Side-chain replacements in a nanobody against an integron gene cassette protein

The target, an integron gene cassette protein from Gammaproteobacteria: MTPLEKVEALYEELVVSYGDGRQREIRAASKLLLIALFELKEHDNRGWQDLVEDHVRMLRDEPERYRRLIDANRGRTKGLGLEDADLQDFVA

The starting nanobody: QVQLQESGGGLVQAGESLRLSCAASGGTDTIVVMGWFRQAPGKEREFVASISVLSDKTYAMDFVKGRFTISRDNSKNTLYLQMNSLKPEDTAVYYCAARLMFGSLSRAAFYDYWGQGTQVTVSS

Here is the predicted structure of the unmutated complex.
């Protein structure tokens, strides 16, 4: 299961956990957004707002392009051996 | 599949300028960031600069600020690196890279596609 597929599975699990409650999809998405925004700020504080704004802008203005971006990312695993070792070496 | 092809490398004297180009093709509507990396002989691949395809906001390493400028031509799916005031330590193979994921602009691990590189050699 790829990283994005794991996130999608977690979202579905959260939706189910709210039972038949109203707005359960919005409530699940809001919990994920809360953690995502906090972690982005903590780990990419120089660019986290631009990152979030790019997501919102594409989703608002080009929703079908955003869906294709999701689909392209759903099949992707970790980078081909660069991700773990290179992160430690390149972070300035 | 996105394909990237660099061009514009060559041999120049210190103090001169070069402009590198990177043409992107194949599925380019999913690219959200493009960037340049370089690798000198015997050294690890090093981030130079990147640009958001959506906002044209840029990020560049301090060692090139004021000398190198990243830009793109949206109508041609082409990324550029204008390199001014070149120094012998700028000698490297320069790689174009693209990614389909938002995130830190400087981390190689987030780049999904890579060109084959173009050699830049700066003689004193």
């Amino acid at each position: 299961m790829t990283p994005l597929e794991k996130v999608e599975a977690l979202y579905e699990e959260l939706v189910v956990s709210y039972g038949d409650g109203r707005q359960r999809e919005i409530r699940a998405a809001s919990k994920l957004l809360l953690i995502a925004l906090f972690e982005l700020k903590e780990h990419d504080n120089r660019g986290w707002q631009d990152l979030v704004e790019d997501h919102v802008r594409m989703l608002r203005d080009e929703p079908e392009r955003y869906r294709r971006l999701i689909d392209a990312n759903r099949g992707r695993t970790k980078g081909l051996g660069l991700e773990d070792a290179d992160l430690q070496d390149f972070v300035a | 599949q996105v394909q990237l092809q660099e061009s514009g490398g060559g041999l120049v004297q210190a103090g001169e300028s070069l402009r590198l180009s990177c043409a992107a093709s194949g599925g380019t509507d999913t690219i959200v960031v493009m960037g340049w990396f370089r690798q000198a002989p015997g050294k690890e691949r090093e981030f130079v600069a990147s640009i958001s395809v959506l906002s044209d906001k840029t990020y560049a390493m301090d060692f090139v600020k004021g000398r190198f400028t990243i830009s793109r031509d949206n109508s041609k799916n082409t990324l550029y690196l204008q390199m001014n005031s070149l120094k012998p330590e700028d000698t490297a193979v320069y790689y174009c890279a693209a990614r389909l994921m938002f995130g830190s602009l400087s981390r190689a691990a987030f780049y999904d596609y890579w060109g084959q590189g173009t050699q830049v050699t700066v003689s004193s």

The site comprised a largely helical stretch of the target, running from acidic D50, E53 and D54 past hydrophobic M58, L69 and A72, with basic R57, R65 and R68 among them. Flanking loops supplied D44 and R76. Both chains are numbered sequentially, without an antibody numbering scheme.

Every structure and every effect on binding came from prediction, and none was measured. Each variant was built on, and compared with, the best design so far, called the reference. At first this was the starting nanobody, whose position on the target was uncertain.

1. As I read the prediction, K57R in CDR2 was a non-event for binding. Arginine kept the positive charge of lysine, but neither version of the binder could be placed reliably, so there were no contacts to compare. The reference stayed.

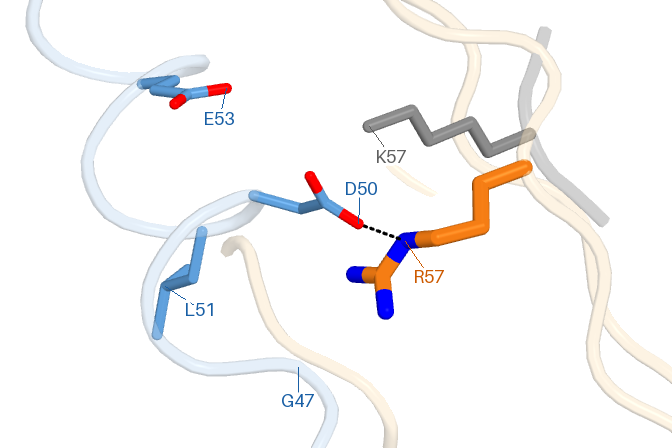
K57R near target G47, D50, L51 and E53, with the old side chain gray, the new one orange and target residues blue. Throughout, dashed lines are the polar contacts of just the one model drawn; only those that persist from model to model count as bonds in the text.

2. According to the prediction, D29G/S52N/S55G/R107L made the binder worse at holding the target. The replacements spanned all three CDRs, removing two charges and adding two flexible glycines. With the pose still unsettled, I could not trace the loss to any one of them, and none was kept.

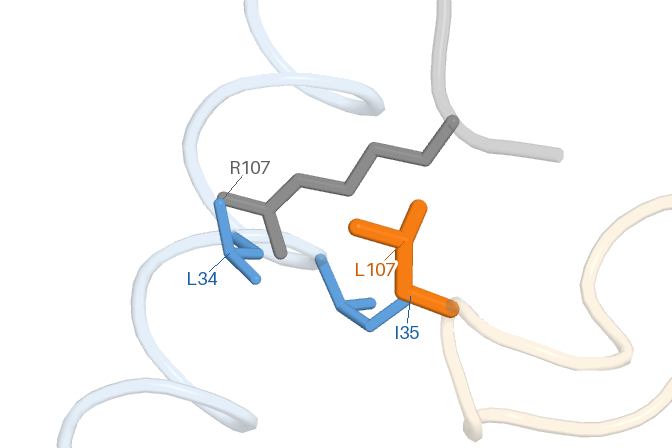
R107L near target L34 and I35, with the old binder laid onto the new pose.

3. The binder with T30V in CDR1 was a stronger predicted hit than the reference. Valine is about the size of threonine, with a methyl in place of the hydroxyl. A definite pose now emerged, with V30 resting against target R68, L69 and A72. I inferred that this patch, including the aliphatic stem of the arginine, suited a fully nonpolar side chain. This variant became the reference.

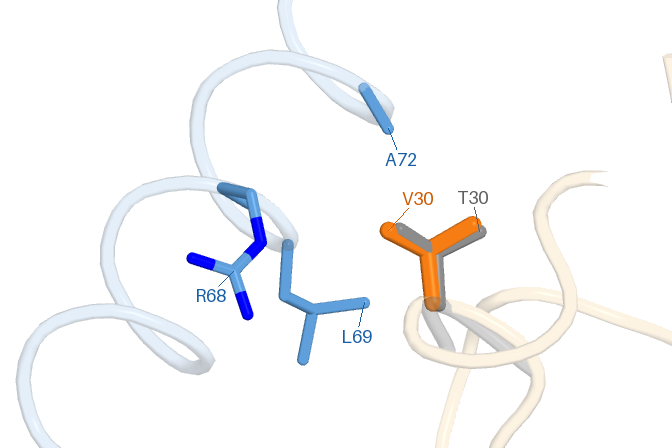
T30V with target R68, L69 and A72.

4. In this model, F110Q in CDR3 appeared to leave the binder worse at binding the target. F110 had made no consistent target contact, yet with glutamine the pose became uncertain. The contacts did not explain this, though the ring may have supported the loop in this design. F110 stayed.

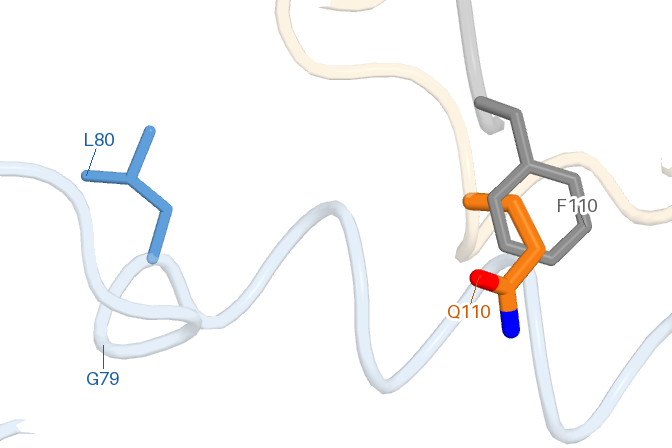
F110Q near target G79 and L80.

5. K57R/M101Q/S104R left the binder's predicted hold on the target far looser. In the reference, binder K57 formed a salt bridge with target D50, while in CDR3 M101 grazed target N73 and S104 hydrogen-bonded to target D44. Arginines would seem reasonable partners for those aspartates, but the variant had no dependable pose to show what went wrong. It was dropped.

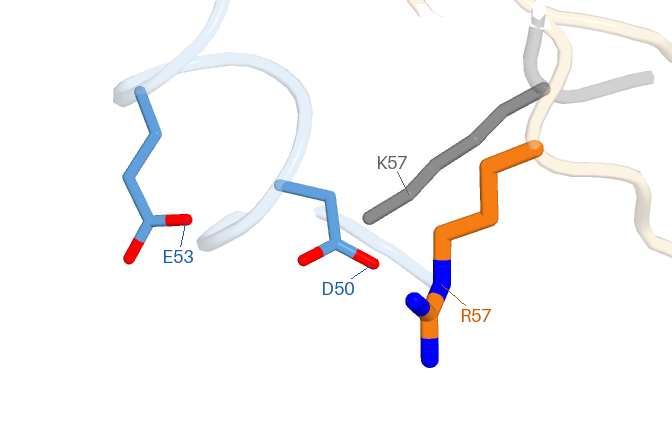
K57R with target D50 and E53.

6. To my eye, G103A in CDR3 was a predicted loss for binding. G103 had just brushed target L51, and with alanine the binder could no longer be placed with confidence. The added methyl may have crowded that spot or restricted a backbone turn that glycine allowed. Glycine was retained.

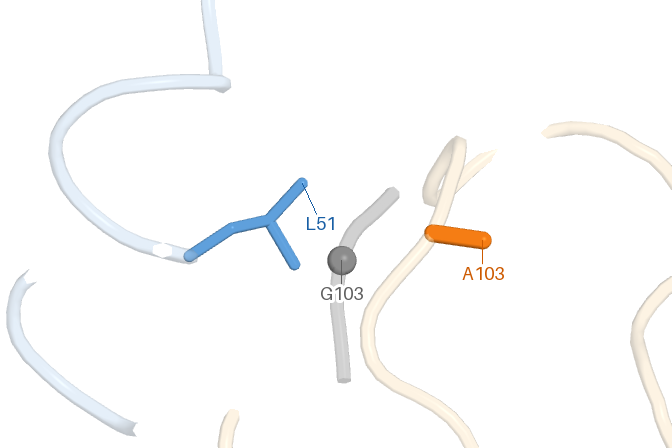
G103A beside target L51.

7. The prediction had I31L/M101Q/F110Q making the binder worse at holding the target. Binder I31 and M101 had only skimmed target R65 and N73, respectively, so the old contacts said little about why the pose became doubtful. F110Q had already been unfavorable alone on this reference and may have contributed. Nothing was carried forward.

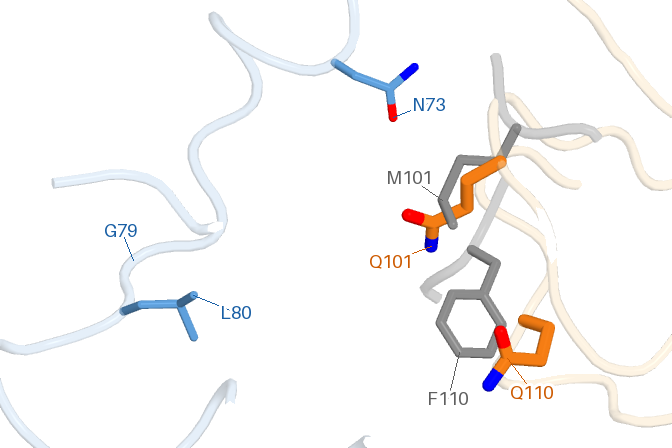
M101Q and F110Q near target N73, G79 and L80.

8. With D29H/V32A/S55I/A109E, the binder was a far weaker predicted hit and lacked a reliable pose. In CDR1, D29 had formed a salt bridge with target R68 and a backbone hydrogen bond to R65, and V32 had leaned on target L69. Binder S55 had lain lightly against target D54 and R57, and A109 against G81. Losing the acid and trimming the valine were plausible costs, though neither was isolated. The reference stood.

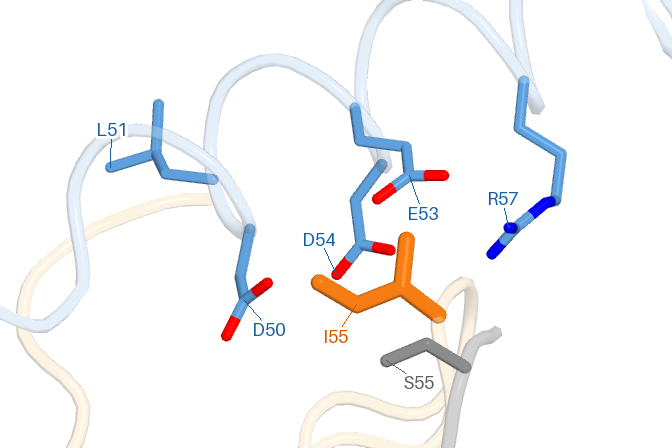
S55I near target D50, L51, E53, D54 and R57, with the variant laid onto the earlier design's pose.

9. In the model, M101Q/S104R/F110Q left the binder worse at binding the target. The hydrogen bond from binder S104 to target D44 was the only firm contact at stake, and no trustworthy pose showed whether arginine replaced it. F110Q was again a suspect, and the set was discarded.

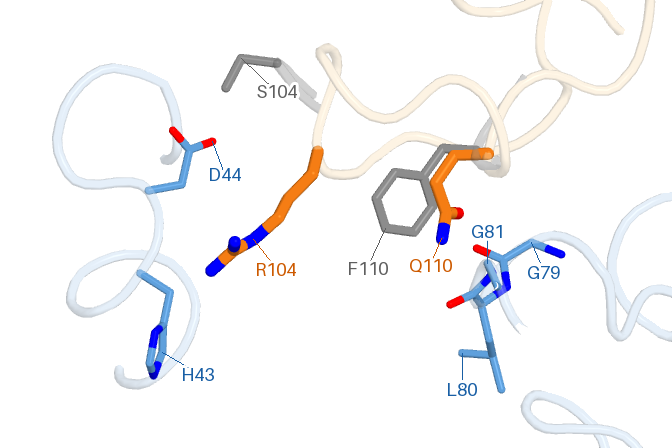
S104R and F110Q near target H43, D44 and G79 to G81, with the variant laid onto the earlier design's pose.

10. L54V/M101Q/S104R tightened the predicted hold on the target. In CDR2, L54 had lain against target D54 and M58, whereas the shorter valine met D54 and R57. R104 turned the serine's hydrogen bond with target D44 into a salt bridge and rested on G47, while Q101 still only grazed N73. The pose shifted, adding hydrogen bonds from the binder's I31 backbone to target R65 and from S55 to target D54. Binder Y59 lost its hydrogen bond to D50, and F102 left L69. Since M101Q/S104R had fared poorly in other company, I suspected that valine let the loops settle differently, but L54V was never tried alone. All three entered the reference.

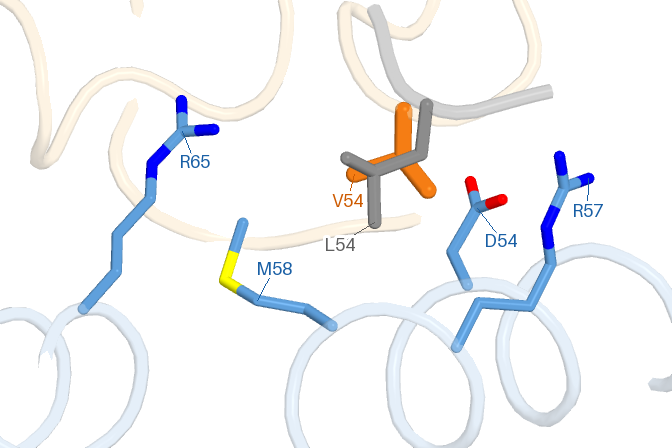
L54V with target D54, R57, M58 and R65.

11. I read S55N/R107T/A109M as a large predicted loss for binding. Binder S55 had hydrogen-bonded to target D54, R107 had formed a salt bridge with target D89, and A109 had brushed K78. The variant gave up the basic residue and enlarged two small ones, and its placement was too uncertain to say which mattered. It was set aside.

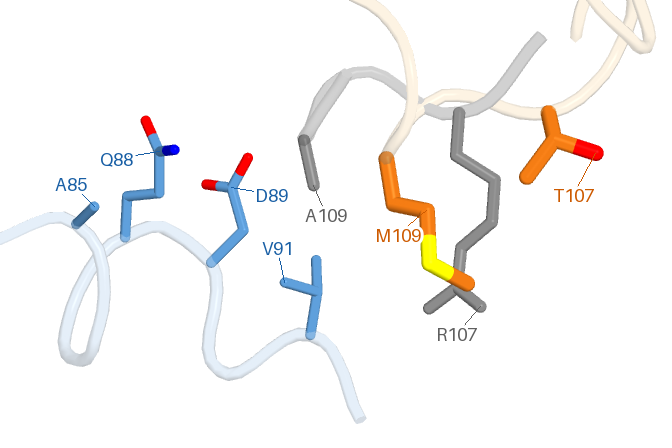
A109M and R107T near target A85, Q88, D89 and V91.

12. According to the prediction, K57R made the binder no better or worse at holding the target. Lysine had paired with target D50 alone, whereas arginine also reached E53 and D54, and a shift in pose restored the hydrogen bond from binder Y59 to D50. However, the new side chain came close to the target's own R57, and that repulsion may have offset the gains. Lysine stayed.

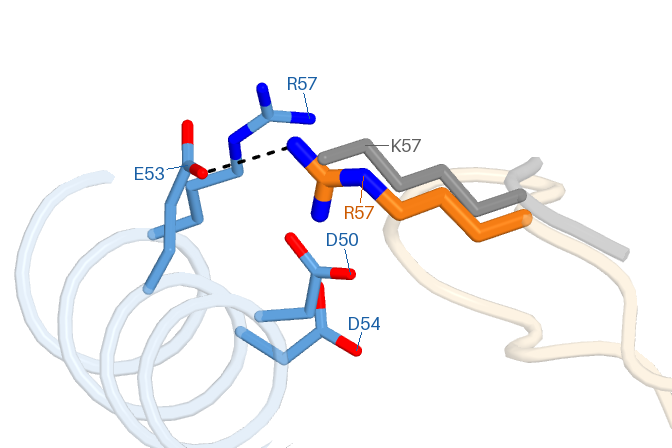
K57R with target D50, E53, D54 and R57.

13. The binder carrying D29Y/R104E/D112W was a far weaker predicted hit, with no clear pose. Each replacement removed one side of a salt bridge: binder D29 with target R68, R104 with target D44, and, in CDR3, D112 with target R76. Glutamate would also have faced the like charge of D44. Lost charge pairing was the likely explanation, though I could not divide the cost among them. The reference was unchanged.

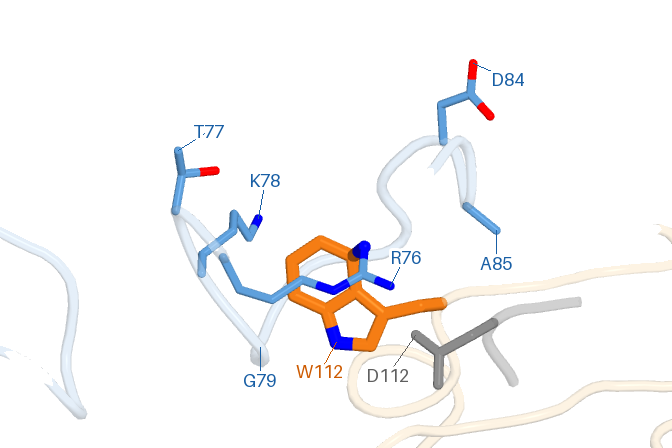
D112W near target R76 to G79, D84 and A85.

14. In this model, V53T/K57R/R107E/F110Q appeared to leave the binder better at binding the target. In CDR2, V53 had only brushed target R65, whereas the similarly shaped threonine hydrogen-bonded to it. Binder R57 again spanned target D50, E53 and D54, close to target R57. E107 gave up the salt bridge to target D89 and found no lasting partner. The Q110 backbone and Q101 both gained hydrogen bonds to target R76. K57R alone had been neutral and F110Q unfavorable on an earlier reference, so context seemed to matter, and no single replacement could take the credit. All four entered the reference.

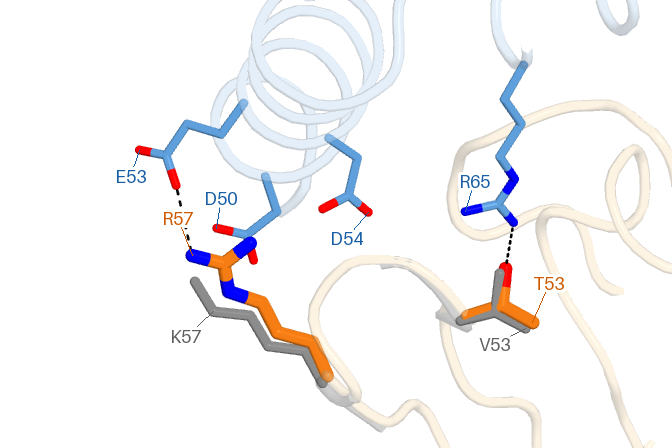
K57R and V53T with target D50, E53, D54 and R65.

15. S55G left the predicted hold looser than that of the reference. Glycine lost the serine's hydrogen bond to target D54 and merely grazed target R57. Binder Q101 also lost its bond to target R76, although R104 settled against G47. I inferred that the small hydroxyl helped seat CDR2 on the acidic face of the helix. Serine was kept.

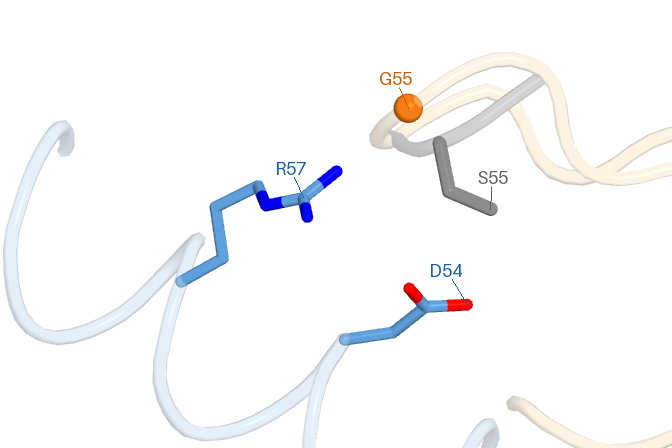
S55G with target D54 and R57.

16. The way I saw it, F102A/R104I/Y111F in CDR3 was a large predicted loss for binding. The F102 ring had covered target D54, H55 and M58, while alanine lay against L51 instead. R104 by now only skimmed target D44, R46 and G47, and isoleucine still brushed D44. Either ring at binder position 111 grazed target K78. The pose shifted, bringing binder V30 onto L69 and Y113 onto R76, but breaking the hydrogen bonds of S55 to D54 and Q101 to R76 and lifting L100 off A72. The missing F102 ring was my main suspect, though it was not tested alone. The variant was dropped.

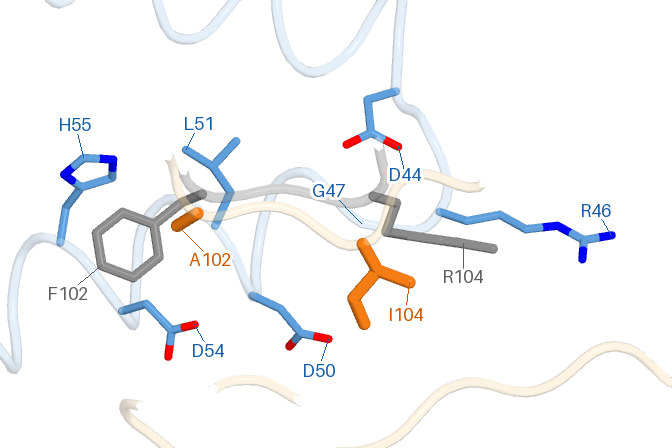
F102A and R104I with target D44, R46, G47, D50, L51, D54 and H55.

The best design was variant 14, carrying T30V/V53T/L54V/K57R/M101Q/S104R/R107E/F110Q. It was predicted to bind far better than the start, with moderate confidence in the interface.

Its sequence: QVQLQESGGGLVQAGESLRLSCAASGGTDVIVVMGWFRQAPGKEREFVASISTVSDRTYAMDFVKGRFTISRDNSKNTLYLQMNSLKPEDTAVYYCAARLQFGRLSEAAQYDYWGQGTQVTVSS

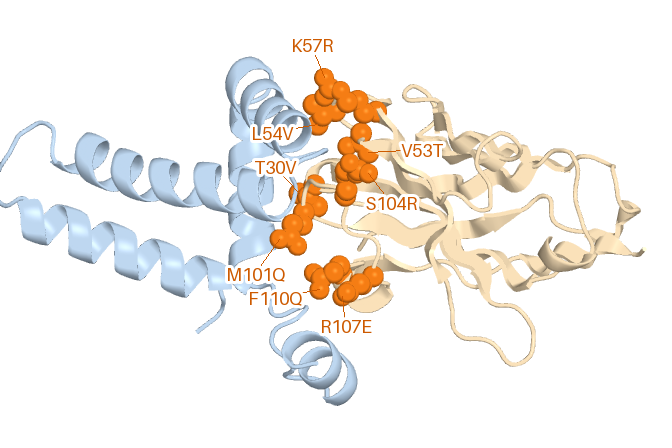
The whole final complex, with the target pale blue, the binder pale orange and side chains that differ from the start as orange spheres.

The predictions favored a binder with nonpolar side chains over the target's hydrophobic patches and polar partners for the surrounding charges. In the binder, V30 covered target R68 and A72, V32 met L69, V54 and F102 lay over D54 and M58, and L100 rested on A72 and R76. Acids at binder positions 29 and 112 paired with target R68 and R76. Small hydroxyl residues suited CDR2, with S52 and S55 bonding to target D54 and T53 to R65. Binder Q101 and the backbone at 31, 100 and 110 added hydrogen bonds to target R76, R65 and N73. Either lysine or arginine at binder position 57 served target D50.

Single replacements gave the firmest support to valine at 30, serine at 55 and glycine at 103. On the weaker evidence of combined replacements, the predictions argued against removing the acids at 29 and 112, shrinking V32 or F102, or putting an acid at 104 opposite target D44. They also cautioned against judging a replacement outside its context, since M101Q, S104R and F110Q each appeared in both predicted losses and predicted gains.